# Editing a helical minibinder against a DUF7344 protein

The target was a DUF7344 domain-containing protein from Halalkalicoccus paucihalophilus, possibly a single domain of it: MTERNPVSPITLSLETIFELLSERRRRYTLYALYETENDGIYLDEPASHVAQLEAPDDQSSTEPVEPYLQEQCLPTLADANVINYDPRTNAVHYWQNPSLEEWVEHAAFKENKLDW

The starting design was a 94-residue minibinder: SSEDVVELYNLLDYSAEEVREIVSEAIDSNDKEVLEELLEELEEIFYEMRYKYEEVIEKNDDDEEKEEVRVKYPNVKDQIYIAERMIETLIRQQ

Predicted structure:
């Protein structure tokens, strides 16, 4: 009975896709959102997943993951219409975007970050 | 030395800017030969920044000083990878 996230009616330009993938933590956040099966989640779920993705790299930032997502990453993704984000509740709703997901899959494969 | 780390940081910033400019040019191009030249430019950027990165990391003993470039280098390297995959797709569409 798994429900898929809704598909976005917005077509993203290649320039926008490139910019979204250009920052490592934002890329990891996209990997976490890509793998979610639920239509609505809270910030702590992608934040936990990002922390897990960072742990083996020995390049983890000293900056906490949750503030980064709240202040920079989720607003950026919302502005690009990849998610709806409510900063009052930290609710996150991911919109499937097939063109973005193609590139997310390419990046995740290169970095060995997809469970495949 | 700290001067070498600063130089590398600036090279990485400049490289990221060049990659963005190359992607913008590639998106606007309808010419396969131009797209192929842009791929070559990306490879040149990568090799220059990798060479400098490896030189600085090998010679600098201060782990705290090097931390920002250790985070930044993989991000720029991955930007180049993404840019190359995009340009290859654009070439196939010609």
């Amino acid at each position: 009975m798994t429900e898929r996230n809704p598909v976005s009616p917005i077509t993203l330009s290649l320039e926008t896709i490139f910019e979204l993938l250009s920052e490592r933590r934002r890329r990891y956040t996209l990997y976490a959102l890509y793998e979610t099966e639920n239509d609505g989640i809270y910030l702590d779920e992608p934040a936990s997943h990002v922390a897990q993705l960072e742990a083996p790299d020995d390049q983890s930032s000293t900056e906490p993951v949750e503030p980064y997502l709240q202040e920079q990453c989720l607003p950026t993704l919302a502005d690009a219409n990849v998610i709806n984000y409510d900063p009052r509740t930290n609710a996150v709703h991911y919109w499937q975007n097939p063109s973005l997901e193609e590139w997310v899959e390419h990046a995740a494969f290169k970095e060995n970050k997809l469970d495949w | 030395s700290s001067e070498d780390v600063v130089e590398l940081y600036n090279l990485l910033d400049y490289s990221a800017e060049e990659v963005r400019e190359i992607v913008s040019e590639a998106i606007d191009s309808n010419d396969k030969e131009v797209l192929e030249e842009l791929l070559e430019e990306l490879e040149e950027i990568f090799y220059e920044m990798r060479y400098k990165y490896e030189e600085v990391i090998e010679k600098n003993d201060d782990d705290e000083e090097k931390e920002e470039v250790r985070v930044k280098y993989p991000n720029v390297k991955d930007q180049i990878y993404i840019a190359e995959r995009m340009i290859e797709t654009l070439i196939r569409q010609q």

The site lay on target helices, where hydrophobic Leu14, Phe18, Leu21 and Trp103 sat alongside charged Arg24, Arg27, Lys110 and Glu111. The binder met it with helices 1 and 3. All structures here were computed, and every effect on binding was a prediction drawn from them, never a measurement. Each variant was built from, and compared with, the best design up to that point, which I'll call the current lead.

## 1. D78R + Y81W + M86F

Three edits in helix 3, D78R + Y81W + M86F: by prediction, probably a much worse binder. Binder Asp78 had formed salt bridges with target Arg27 and Lys110, Tyr81 had leaned on that lysine, and Met86 had nestled among target Leu14, Ile17, Phe18 and Trp103. The variant could not be placed reliably. An arginine facing positive charges, or bulkier rings, may have spoiled the fit, but the effects were inseparable.

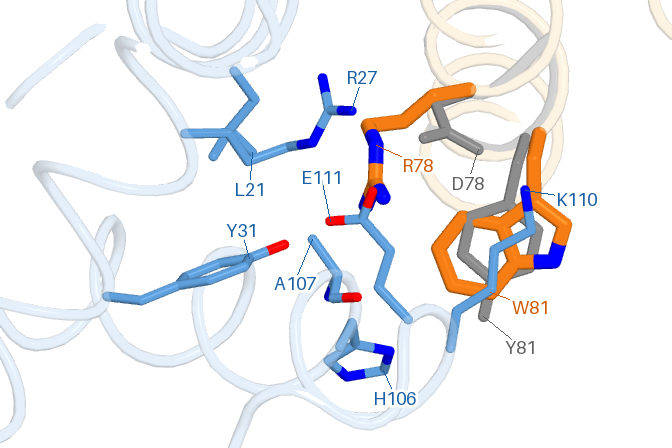
D78R and Y81W laid onto the earlier pose, with old side chains gray, new ones orange, and target residues, including Arg27, Lys110 and Glu111, blue. Only one of the repeated predictions is pictured each time, with dashes for its possible hydrogen bonds; some don't hold up in repeat predictions, and the text doesn't count them.

## 2. Q79L

As a result of Q79L, predicted affinity was neither gained nor lost. In helix 3, Gln79 had touched target Phe18 and Ser22 and hydrogen-bonded to the serine's backbone. Leucine kept both neighbors without that bond, suggesting that the bond mattered little or that hydrophobic contact compensated. The starting design remained the current lead.

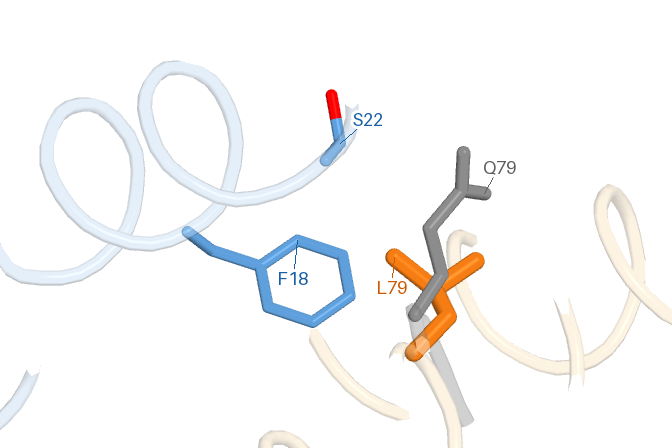
Q79L beside target Phe18 and Ser22.

## 3. D78P + M86S + L90F

With D78P + M86S + L90F, the binder's modeled hold loosened sharply, and no dependable pose emerged. Proline may have distorted helix 3 while removing Asp78's salt bridges, and serine was probably too small and polar for Met86's hydrophobic surroundings. Binder Leu90 had only grazed target Leu14. No single edit could be blamed.

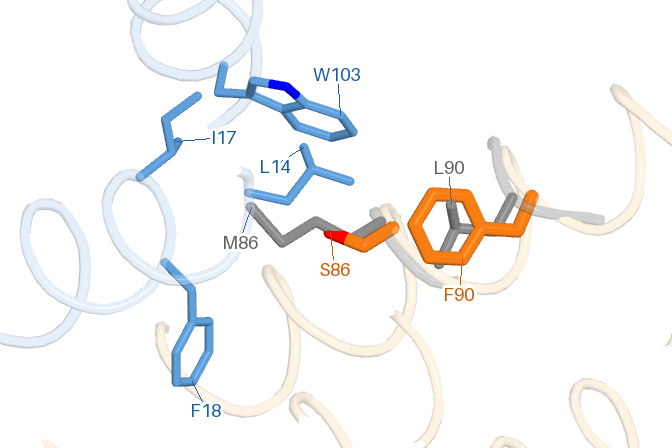
M86S and L90F laid onto the earlier pose, with target Leu14, Ile17, Phe18 and Trp103.

## 4. E67R

E67R in the binder was predicted to be on par with the current lead, and was not kept. Neither glutamate nor arginine at this helix 3 position made lasting contact with the target, which probably explained why reversing the charge did so little.

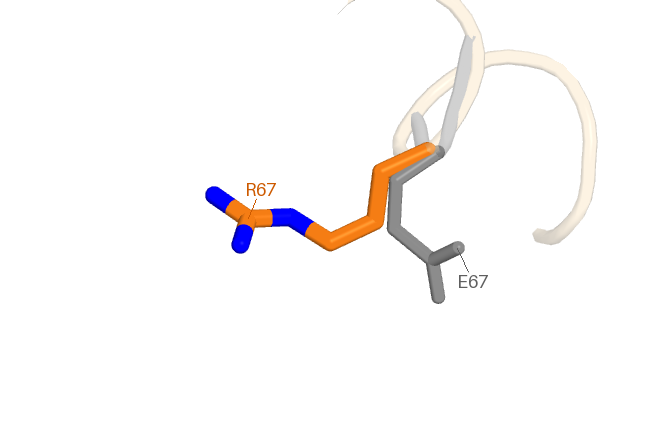
E67R with the old binder laid onto the new pose and no target residue near enough to draw.

## 5. D78E + A83M + T89N

Another set in helix 3, D78E + A83M + T89N: probably a far worse binder, as modeled. The edits lengthened the acid near target Glu111, enlarged an alanine that had brushed target Phe18, and put a more polar amide where Thr89 had met target Trp103. Any of these might have hurt, and without a trustworthy pose the contacts could not say which.

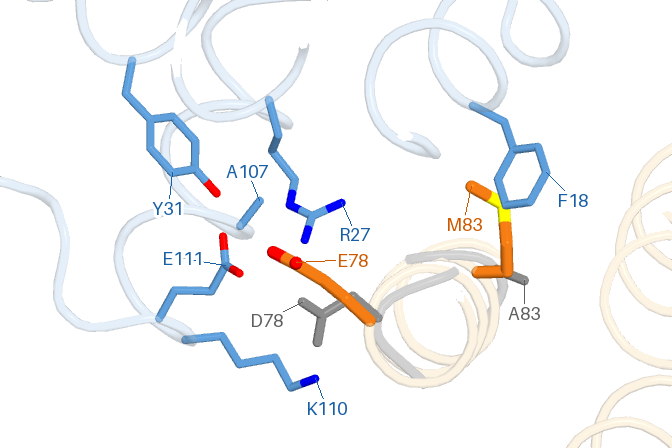
D78E and A83M laid onto the earlier pose, near target Phe18, Arg27, Lys110 and Glu111.

## 6. I27K + K77W + Y81Q

As a result of I27K + K77W + Y81Q, much of the predicted affinity was lost. Ile27 in helix 1 had rested against target Leu14 and Glu15, while in helix 3 Tyr81 had contacted target Lys110 and Lys77 had only skimmed it. Losing the isoleucine and tyrosine surfaces was a plausible cause, though the variant's placement was too uncertain to tell.

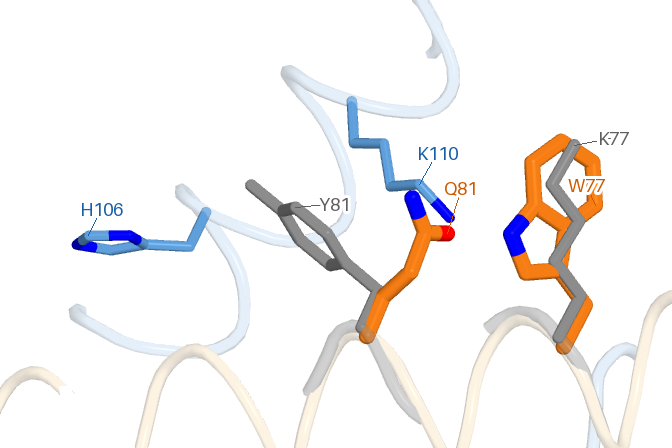
Y81Q and K77W laid onto the earlier pose, beside target His106 and Lys110.

## 7. D78N

With D78N, the binder's predicted hold on the target tightened greatly. Consider what Asp78 had faced: salt bridges to target Arg27 and Lys110, but also the like charge of target Glu111 close by. Asparagine, similar in shape but neutral, gave up the bridges and settled against both Arg27 and Glu111. Relief of that repulsion, or a lower cost of shedding water, may have outweighed the loss.

Elsewhere, binder Ile82 traded target Phe18 and Leu21 for His106, and binder Leu90 closed onto target Leu14. This variant became the current lead.

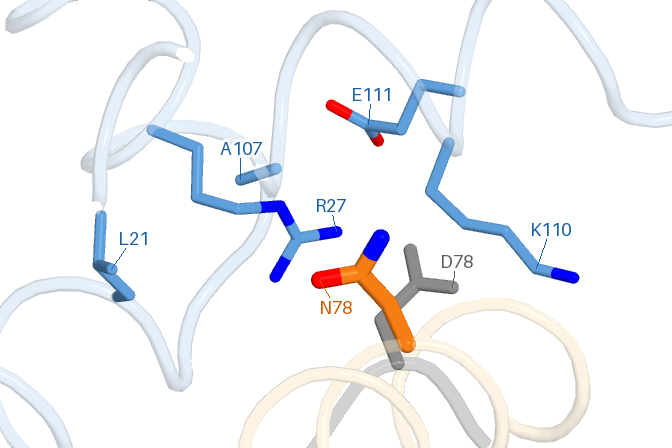
D78N among target Leu21, Arg27, Ala107, Lys110 and Glu111.

## 8. E67D + N78S + A83V

E67D + N78S + A83V gave what was expected to be a far poorer binder than the current lead. In that lead, binder Glu67 had reached target Ser60, and Asn78 had lain against target Arg27 and Glu111. Shorter side chains may have fallen short of those partners, or Val83 may have crowded target Phe18, but there was no reliable pose to check.

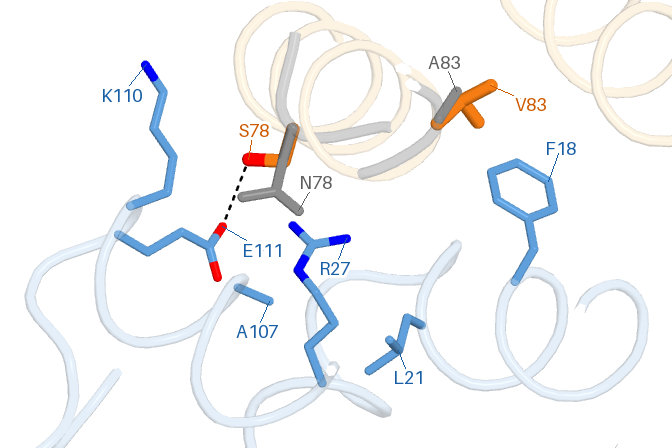
N78S and A83V near target Phe18, Arg27, Lys110 and Glu111.

## 9. L90F

A single edit late in helix 3, L90F: by prediction, probably a much worse binder. Phenylalanine still touched target Leu14, as leucine had, but binder Met86 lost target Leu14 and Ile17, and binder Ile82 swapped target His106 for Phe18. The larger, stiffer ring seemed to keep its own contact at the expense of the methionine one turn away.

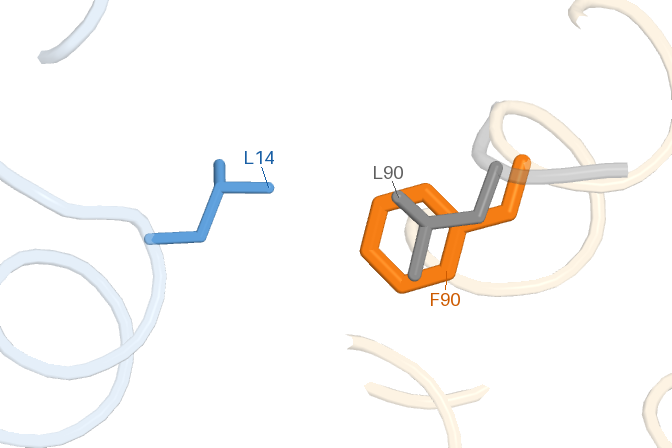
L90F beside target Leu14.

## 10. I27N

As a result of I27N, computed affinity stayed about level. Asparagine in helix 1 scarcely reached target Leu14 and Glu15, which isoleucine had covered. Meanwhile, binder Ser24 gained a hydrogen bond to that glutamate, and binder Ile82 exchanged target His106 for Leu21. Gains and losses may have balanced, and the edit was not carried forward.

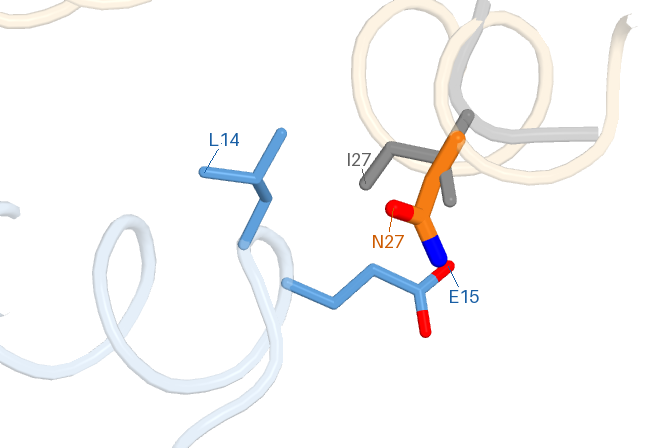
I27N beside target Leu14 and Glu15.

## 11. V23I + Y81Q + L90Y

With V23I + Y81Q + L90Y, the modeled hold loosened severely, leaving no credible pose. Val23 in helix 1 had sat on target Phe18, and binder Tyr81 on target His106 and Lys110. A tyrosine at binder position 90 may have repeated phenylalanine's trouble near target Leu14, although the other edits could also have contributed.

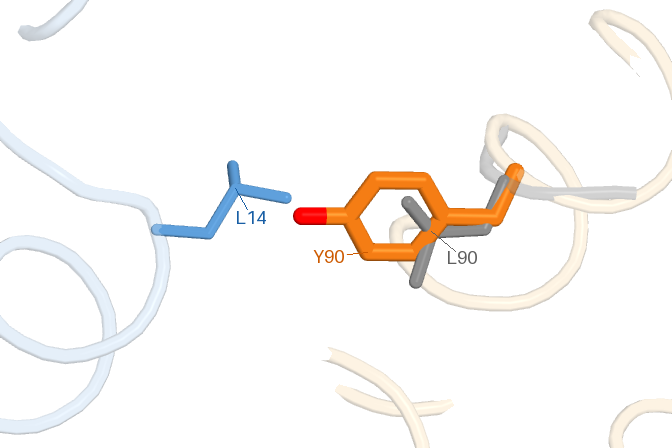
L90Y laid onto the earlier pose, next to target Leu14.

## 12. Y51D + Y81F + R85L

Y51D + Y81F + R85L gave what was predicted to be a better binder than the current lead. Binder Phe81 kept target Lys110 and exchanged His106 for Arg27 and Glu111. Where binder Arg85 had touched only target Trp103, leucine also reached His106, Ala107 and Lys110. Nonpolar side chains plausibly suited these rings and the carbon stretches of the charged residues. Position 51, in helix 2, stayed out of contact, and no edit was tested alone.

The pose also shifted. Binder Asn78 gained contact with target Arg24 and a hydrogen bond to Arg27, binder Ile82 regained target Phe18 as Val19 lost it, and binder Asn75 lost its hydrogen bonds to the target backbone. All three edits joined D78N in the current lead.

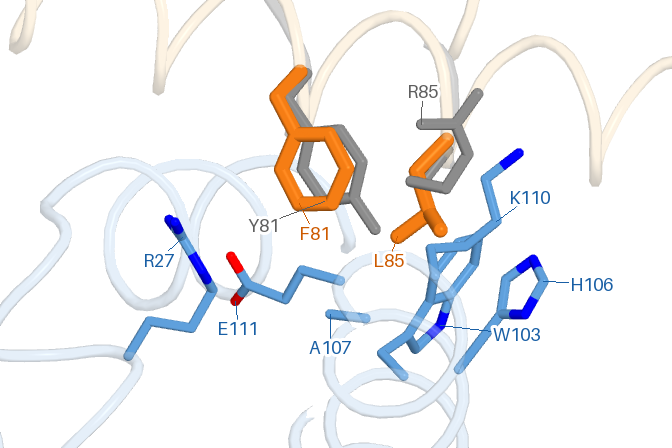
Y81F and R85L with the old binder laid onto the new pose, among target Arg27, Trp103, His106, Ala107, Lys110 and Glu111.

## 13. S24R + Q79M + R92A

Edits across helices 1 and 3, S24R + Q79M + R92A: probably a neutral change, as computed. Binder Arg24 made a new salt bridge with target Glu15, and Met79 added target Phe18 to glutamine's contact with Ser22. Binder position 92 stayed clear, while Leu85 lost target Trp103. That loss may have offset the gains, and the edits were dropped.

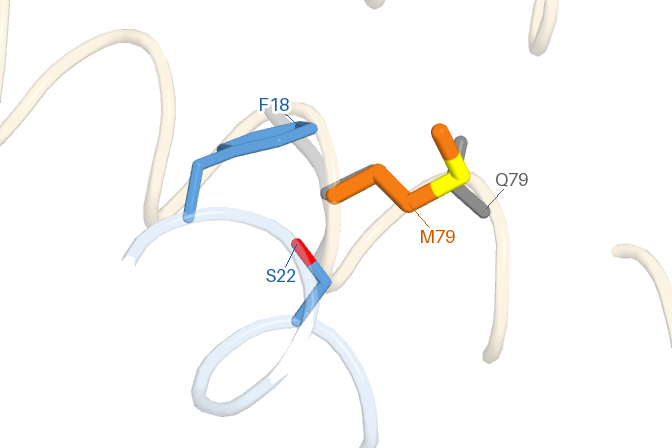
Q79M beside target Phe18 and Ser22.

## 14. V19I + T89Q + L90F

As a result of V19I + T89Q + L90F, predicted affinity fell steeply. Binder Thr89 had touched target Trp103 and hydrogen-bonded to His106; glutamine lost that bond and spread over Leu14, Phe18 and Trp103. Binder Ile19 and Phe90 found no steady partner. Despite new contacts along helix 3, the shifted pose took binder Val23 and Ile27 off the target, which may have been the main cost.

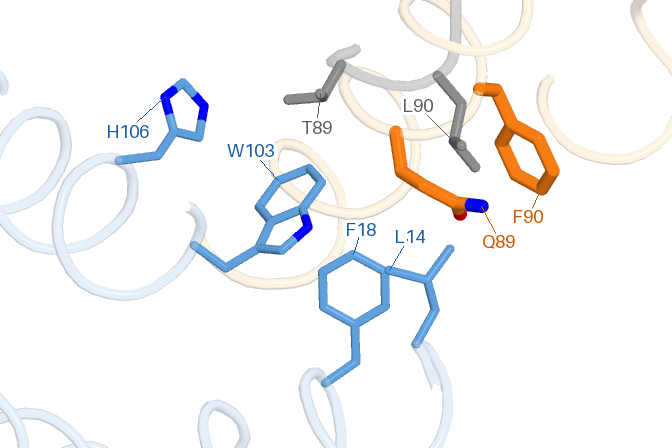
T89Q and L90F with target Leu14, Phe18, Trp103 and His106.

## 15. S29T + E67L + I80V

With S29T + E67L + I80V, the binder's expected hold was essentially unchanged. Position 29 in a loop and positions 67 and 80 in helix 3 made no persistent target contact before or after. Binder Gln79 picked up target Phe18 without evident benefit, so the current lead stood.

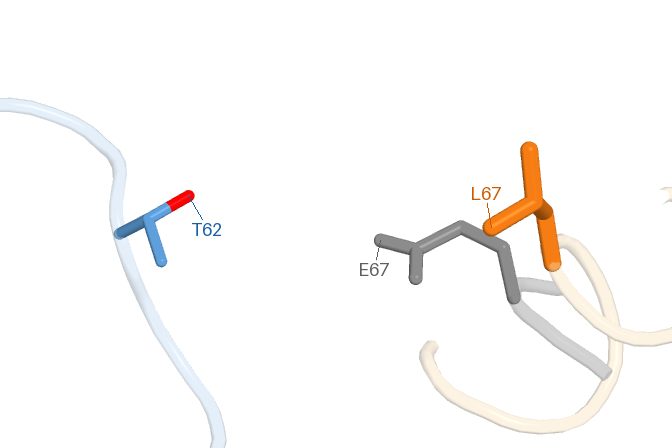
E67L near target Thr62.

## 16. E41Q + D63E + L90F

E41Q + D63E + L90F was predicted to bind far more poorly than the current lead. Position 41 in helix 2 and position 63 in helix 3 stayed off the interface, and Phe90 lost leucine's faint touch on target Leu14. The pose moved, and although helix 3 gained contacts, binder Val23 and Ile27 again let go of target Phe18, Leu14 and Glu15. L90F was the likeliest cause, since it had been harmful alone in variant 9.

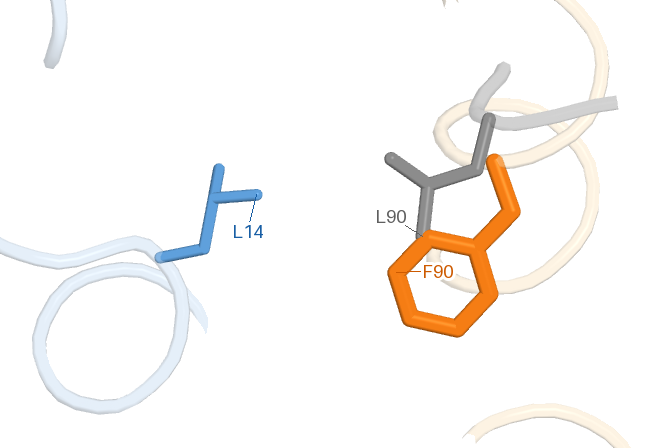
L90F with target Leu14.

## What the predictions favored

The best design overall, predicted to bind far better than the start, carried Y51D + D78N + Y81F + R85L: SSEDVVELYNLLDYSAEEVREIVSEAIDSNDKEVLEELLEELEEIFYEMRDKYEEVIEKNDDDEEKEEVRVKYPNVKNQIFIAELMIETLIRQQ

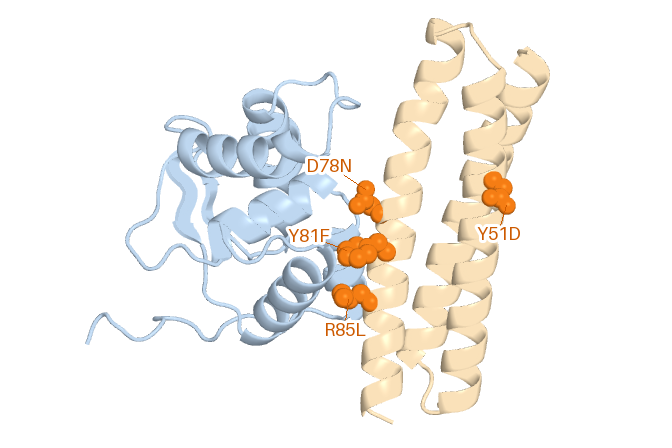
The whole final complex, target pale blue and binder pale orange, with side chains that differ from the start as orange spheres.

So what did this target want? The predictions favored a largely hydrophobic face spanning two binder helices. Val23 and Ile27 in helix 1, with Ile82 and Met86 in helix 3, covered target Leu14, Phe18, Leu21 and Trp103. Nonpolar Phe81 and Leu85, favored as part of a combined change, extended that face across target His106, Ala107 and Lys110.

The clearest single preference was for a neutral amide at binder position 78, where the target presented both charges. Binder Thr89 hydrogen-bonded to target His106, and binder Glu88 paired with target Lys110. There was some latitude too: position 79 tolerated leucine or methionine, and position 27 accepted asparagine in an earlier lead.

The predictions argued against phenylalanine at binder position 90, and possibly tyrosine, and against poses that lifted helix 1 away. Replacing Met86 or enlarging Ala83 also fared badly, though these were tried only alongside other edits. Extra salt bridges did not reliably raise predicted affinity, so a charge was best judged against all of its neighbors.